The target is an N-acetyltransferase from Naasia, or possibly one domain of it.

Target sequence: MTDTTAHDTTAHDSTSNAAAGVPADSTVRFDADTNRYIIELGGAYAGFSQVVLRNDQVVFIHTVIDEKFEGHGLGSRLIKAALEDVRDKGKRIVAVCPFVTAYLTKHPEWASLRDRPTSELLSSLVG

The site takes in target strand residues such as Y45, F48 and H62, helix residues such as E67, L125 and V126, and neighbouring loops. The binder is a nanobody, numbered sequentially along its chain rather than by an antibody scheme.

Starting nanobody: DVQLQASGGGSVQAGGSLRLSCVASQNIRFFLKVGWYRQVPGSQRERVALIFEDLTVYAGSVEGRFTISRDNAKNSIYLQMNNLKPEDSAVYYCRALLLRDYWGQGTQVTVSS

Modelled complex:
Amino acid sequence: MTDTTAHDTTAHDSTSNAAAGVPADSTVRFDADTNRYIIELGGAYAGFSQVVLRNDQVVFIHTVIDEKFEGHGLGSRLIKAALEDVRDKGKRIVAVCPFVTAYLTKHPEWASLRDRPTSELLSSLVG
Amino acid sequence: DVQLQASGGGSVQAGGSLRLSCVASQNIRFFLKVGWYRQVPGSQRERVALIFEDLTVYAGSVEGRFTISRDNAKNSIYLQMNNLKPEDSAVYYCRALLLRDYWGQGTQVTVSS
């Protein structure tokens, strides 16, 4: 059932309001026990973005959308909601995982909140 | 629970090559880190190579000779070992970190002079 909505061409951001079809009901929440932003679709766990919290930075280290839920724009929705939460908390953004890095490249409005990962940070994440 | 099955070890002459494989029982896209470690009897297990997202880290003694890779479609992690030396002889263990560490049972690599 993936990619039926013409893969980002028909029900994209311009018409998010559900009408008569099979609506996507996605929600994003932060789980402090695992330090993950979690996206659910219709109550089902669809994916996550894992972070490390450092002083005033939220470091995005790993992002996964379950294969069953790919093709519905859920990754972008997850990251958008997560970055809005980071901004609302007065924090800065560090992108280590490729998904968030790609998202920030396409969405330059976040540039003023973005920090580069330092070599020291990367070393600590590897261990 | 996650099971990791390591294979591909064996005996080779110095200067030879081997490719180790590690097959996971779960989708490896969910793992935060995947890697290879090695141990000789009486020594601590040492990190050989590790993948963390797009970052790859190698022990200095193997850099330029070993290459770690992952194939998400096959749930597999590989270690290509080139220009092998006798000091590379060890049991090699694959590692995967989800919410906790999981280890393979090891595969023996023996490099003769």

All structures and binding effects here are computed predictions, not laboratory measurements. Each round makes one edit to the reference, the best design so far, and only an improvement is carried forward. The first reference is the starting nanobody, which has no reliable placement on the target.

Q: What verdict would you give F31H, in CDR1, for binding the target?

A: Unfavourable; predicted binding goes down. Histidine offers a smaller, more polar ring, but neither version docks convincingly, so no contacts can explain the drop.

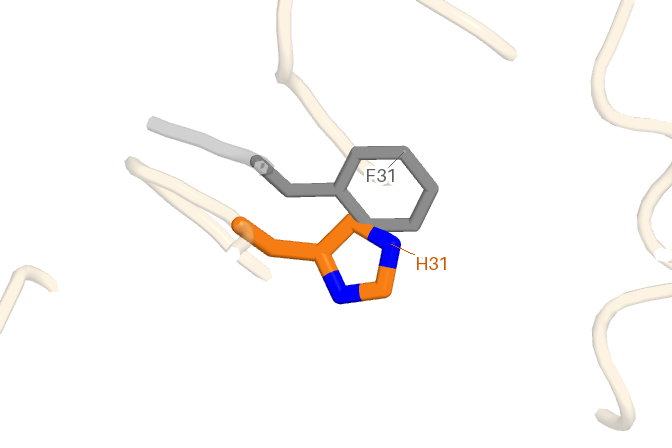
F31H, with no target residue near enough to draw; close-ups show old side chains in gray, new ones in orange and target residues in blue. Here and below, any dashes link polar atoms that lie close in one sampled model; the text goes by what most predictions agree on, which may be fewer bonds.

Q: What is the binding consequence of F52A, in CDR2?

A: Decline, as predicted. Alanine trades an aromatic ring for a methyl group, and the nanobody's position remains uncertain.

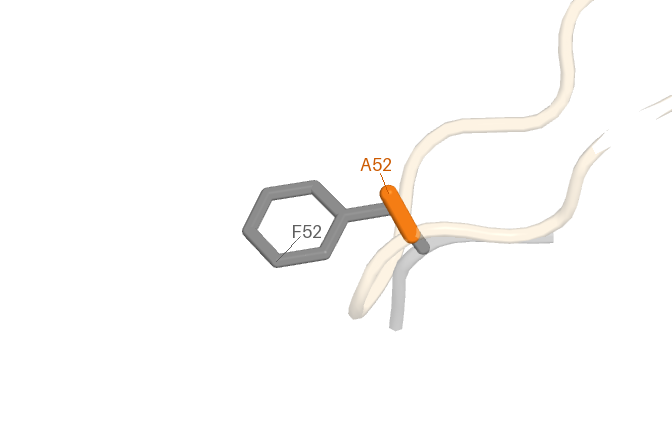
F52A, with the old binder laid onto the new pose and no target residue nearby.

Q: Is binding preserved, improved, or reduced following F52G?

A: Reduced, in the model. Glycine removes the side chain altogether, again without a dependable pose. Both losses hint that the ring is useful.

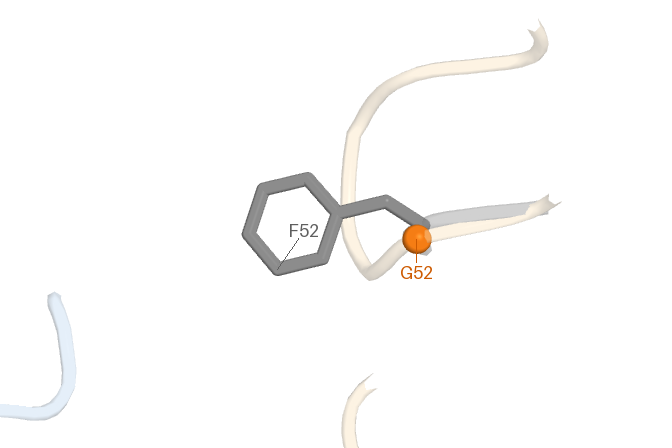
F52G, with the old binder laid onto the new pose and no target residue nearby.

Q: What verdict would you give V57M, in CDR2?

A: Unfavourable; computed binding falls. Methionine is longer and more flexible than valine, but with docking still unresolved, the cause is unknown.

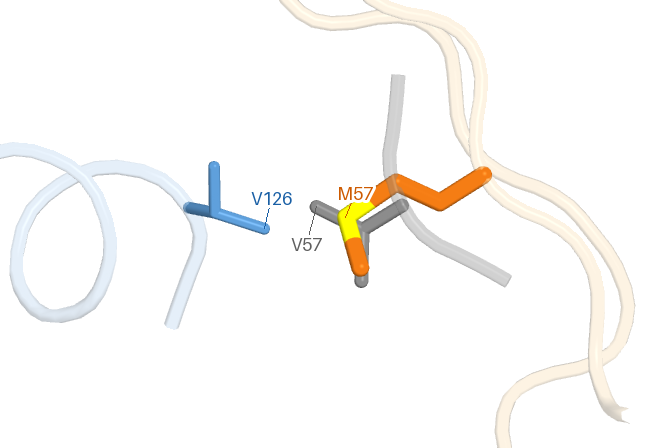
V57M beside target V126.

Q: What verdict describes the binding consequence of F30W, in CDR1?

A: Improvement, and a large one in the prediction. The nanobody now takes a definite position. W30 rests against target Y45, F48, V64 and D66, and its backbone hydrogen-bonds to target H62. The broad indole probably covers this largely aromatic, hydrophobic patch better than phenylalanine can. The F30W design becomes the reference.

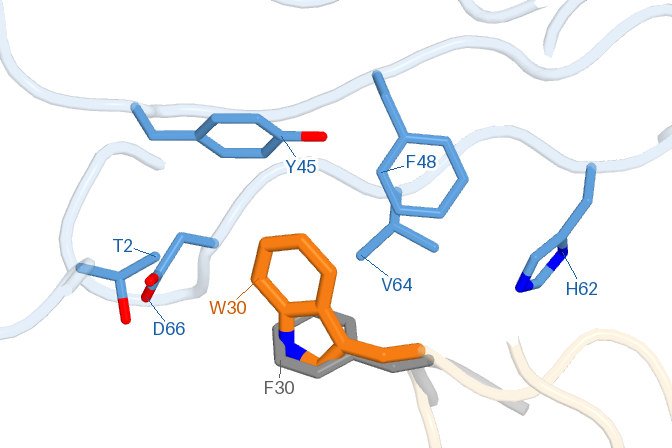
F30W with target T2, Y45, F48, H62, V64 and D66.

Q: Does L32I, in CDR1, preserve, improve, or reduce binding?

A: Binding is predicted to be roughly preserved. L32 lies against target I61 and H62, whereas isoleucine meets Q50 and H62. Binder F52 picks up the I61 contact, and W30 loses its backbone bond to H62. The similarly sized hydrophobe seems to redistribute contacts for no net gain, so L32 stays.

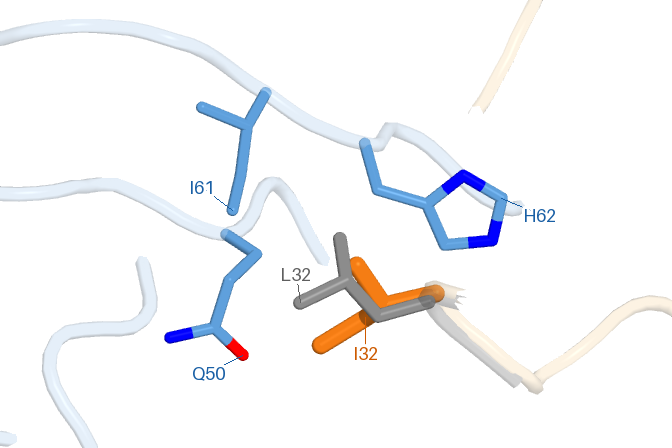
L32I with target Q50, I61 and H62.

Q: What is your verdict on F52Y?

A: Strongly unfavourable; modelled binding drops sharply. F52 nestles against target V96, L125 and V126. Tyrosine keeps those contacts, touches I61 and hydrogen-bonds to its backbone. Meanwhile, target V126's backbone loses a hydrogen bond from binder K33 and gains one from framework R47. The hydroxyl may be costly to bury or may shift the fit. Extra contacts need not make a better design.

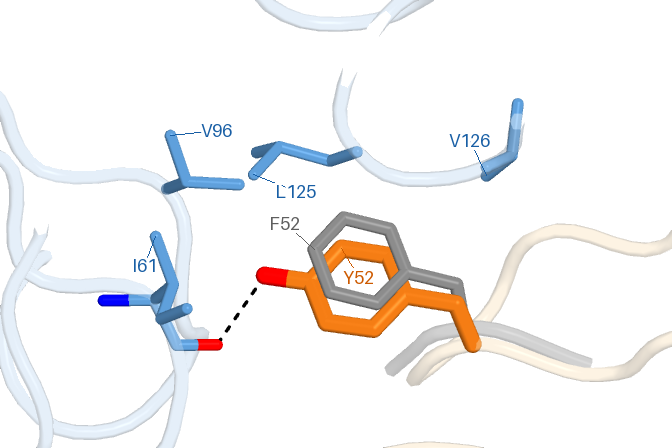
F52Y with target I61, V96, L125 and V126.

Q: Describe the binding consequence of K33W, in CDR1.

A: Decline, predicted to be steep. K33 hydrogen-bonds to the backbone of target L125 and V126 and leans on V126. With tryptophan, the complex has no trustworthy arrangement. Lysine's slender chain and charged tip likely suit the carbonyls near the target's C-terminus in a way a bulky ring cannot.

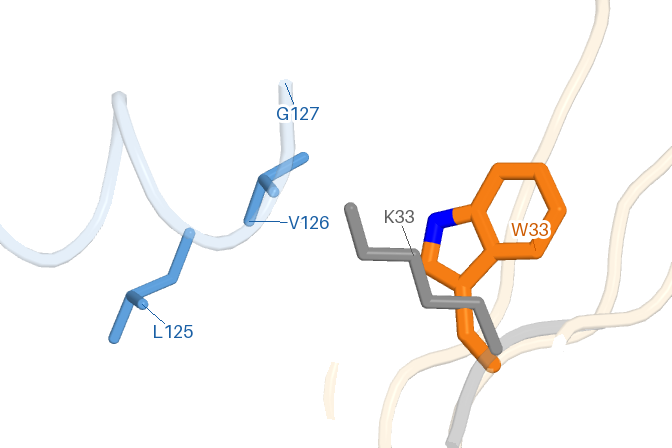
K33W laid onto the earlier design's pose, with target L125, V126 and G127.

Q: Is binding preserved, improved, or reduced following F52V?

A: Greatly reduced, by prediction. Where F52 reaches target V96, L125 and V126, valine leaves the nanobody without a settled pose. Taken with alanine, glycine and tyrosine, this suggests that the position needs both a ring's reach and a nonpolar tip.

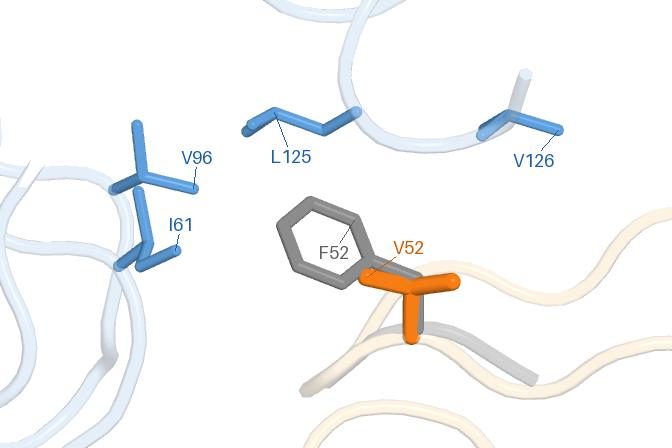
F52V with target I61, V96, L125 and V126.

Q: What verdict would you give L32P?

A: Unfavourable; expected binding goes down. Proline keeps leucine's contact with target H62 but gives up I61, which binder F52 now touches. Binder F31 loses its backbone bond to H62, and L99 leaves target R36. Since isoleucine also gives up I61 and is tolerated, the likelier problem is proline's constraint on the loop backbone.

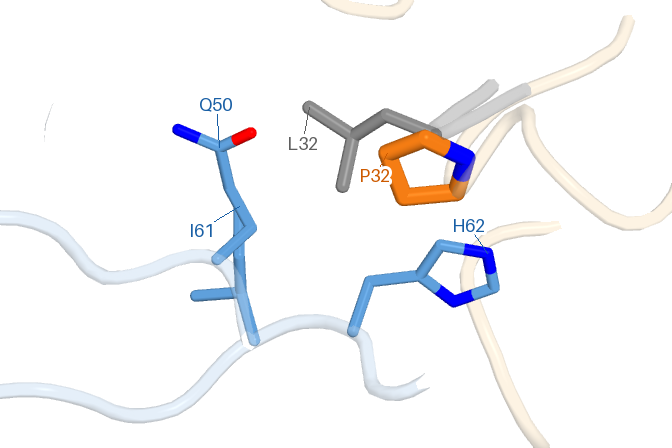
L32P with target Q50, I61 and H62.

Q: What does R29H, in CDR1, do to binding?

A: Decline is the prediction. R29 forms a salt bridge with target E70, hydrogen-bonds to the backbone of I65, and uses its own backbone to bond with H62. Histidine only grazes H62, V64 and I65. Shorter and mostly uncharged, it seems unable to sustain that network.

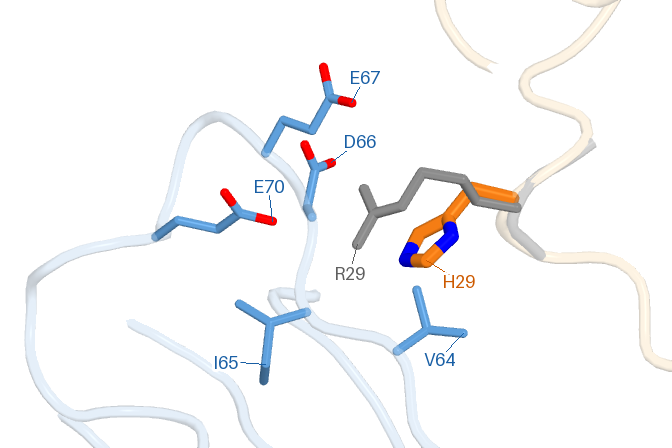
R29H with target V64, I65, D66, E67 and E70.

Q: Is binding preserved, improved, or reduced by V57K?

A: Reduced, as computed. Both valine and lysine touch target V126, though W30's backbone bond to H62 disappears. L32I loses that bond without penalty, so it is a doubtful explanation. As methionine also fares worse, a compact side chain may suit this position better than a long one.

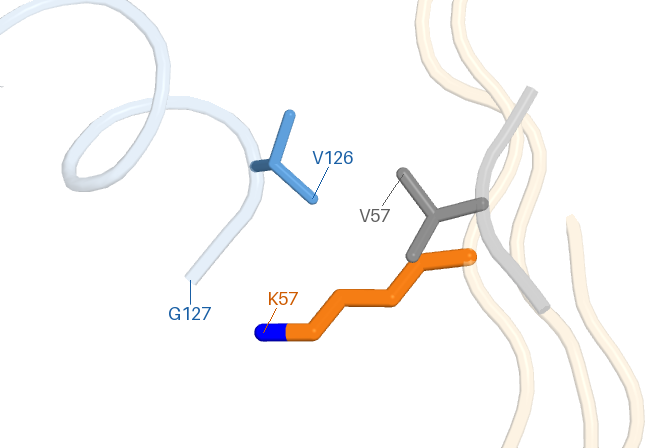
V57K with target V126 and G127.

Q: How would you judge R29F for binding the target?

A: Very unfavourable; predicted binding falls a long way, and the docking becomes unreliable. Phenylalanine can offer neither arginine's salt bridge to target E70 nor its side-chain hydrogen bond to I65. As with histidine, the loss of a long, positive donor is the probable cause.

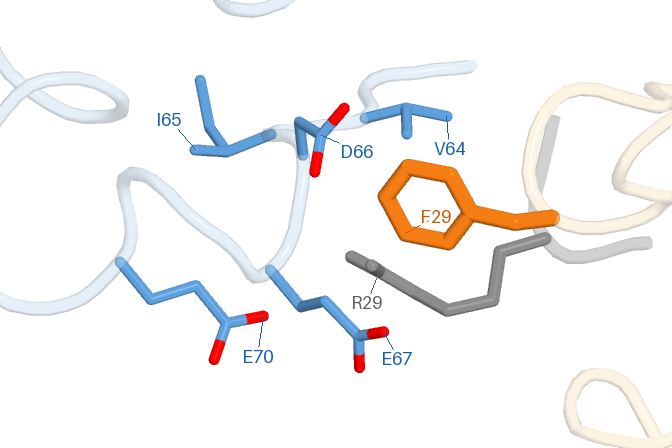
R29F with target V64, I65, D66, E67 and E70.

Q: Which verdict describes the binding consequence of V34L, in CDR1?

A: Improvement, according to the model. Neither valine nor leucine makes lasting contact with the target, so contacts do not explain it. The larger side chain might support CDR1 from within the nanobody. F30W/V34L becomes the reference.

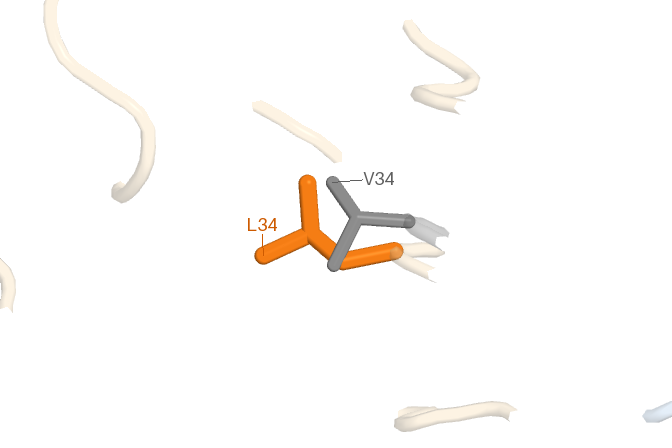
V34L, with no target residue near enough to draw.

Q: Is binding preserved, improved, or reduced following F31L?

A: Reduced, in the prediction. Leucine retains F31's backbone hydrogen bond to target H62, while neighbouring W30 loses its own. Histidine is also worse here, so the phenyl ring may help shape the loop, although only the backbone engages the target.

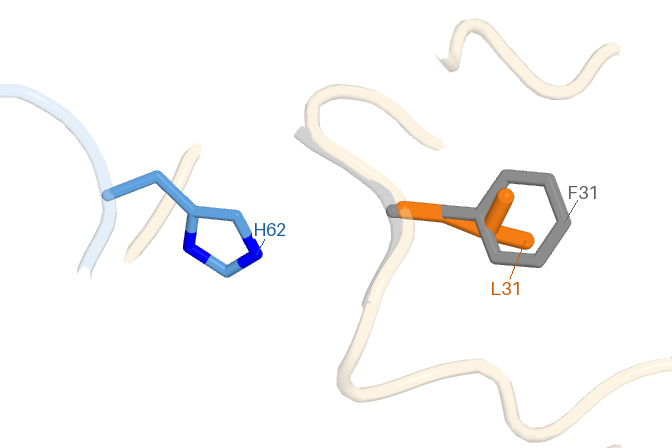
F31L beside target H62.

Q: What verdict would you give V57G?

A: Strongly unfavourable; computed binding goes well down. Valine sits against target V126, which glycine merely brushes. Three other links vanish: binder R29's salt bridge to target E67, W30's backbone bond to H62, and K33's bond to the V126 backbone. Such scattered losses suggest that valine's compact, branched shape steadies the binding face.

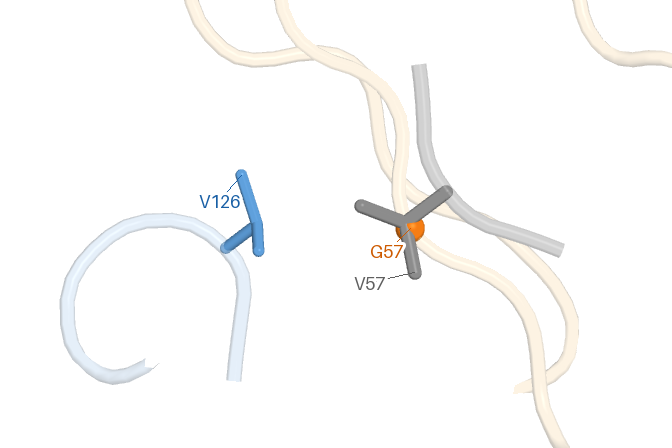
V57G beside target V126.

Q: Describe the binding consequence of L98G, in CDR3.

A: Improvement, as modelled. Leucine only skims target R36, glycine makes no persistent contact, and binder V57 stops touching target V126. The contacts do not account for the gain; perhaps CDR3 settles more easily without the side chain. The edit joins the reference.

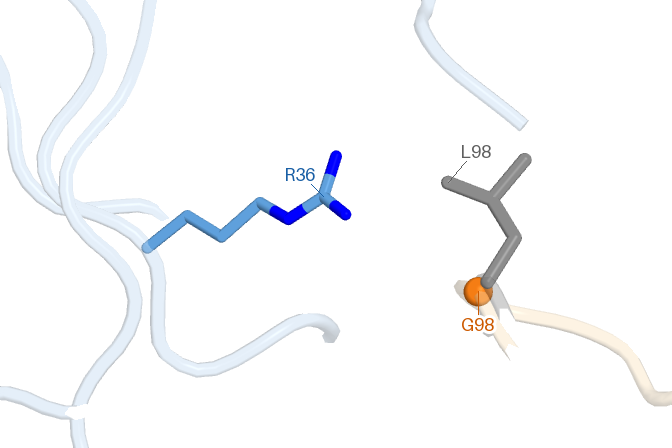
L98G beside target R36.

The best design overall is F30W/V34L/L98G, with a confidently modelled interface and far better predicted binding than the start.

Final nanobody: DVQLQASGGGSVQAGGSLRLSCVASQNIRWFLKLGWYRQVPGSQRERVALIFEDLTVYAGSVEGRFTISRDNAKNSIYLQMNNLKPEDSAVYYCRALGLRDYWGQGTQVTVSS

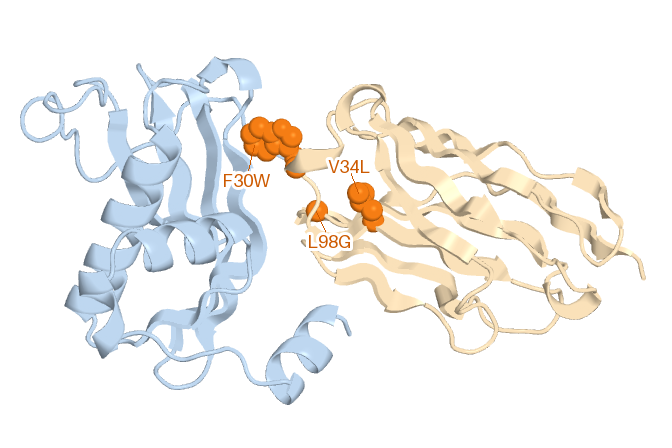
The final complex, with the target pale blue, the binder pale orange and the side chains that differ from the start as orange spheres.

The predictions favour an interface led by binder CDR1. Position 30 wants a large aromatic, tryptophan, against target Y45, F48, V64 and D66. Position 29 wants arginine, reaching target E67, E70 and the I65 backbone, and position 33 wants lysine for the backbone of L125 and V126. Leucine or isoleucine suits position 32, beside target H62, which also bonds to the backbones of binder R29 and F31.

In CDR2, the predictions favour phenylalanine at 52 against target V96, L125 and V126. Binder E53 meets target H62, C97 and P98, R47 bonds to the backbone of V126 and G127, and L99 rests on T34 and R36, though these three binder positions are untested. F31, L34, V57 and G98 are preferred, probably for indirect reasons.

The models argue against rings at 29, histidine or leucine at 31, proline at 32, tryptophan at 33, a smaller or hydroxyl-bearing side chain at 52, and either glycine or a long side chain at 57.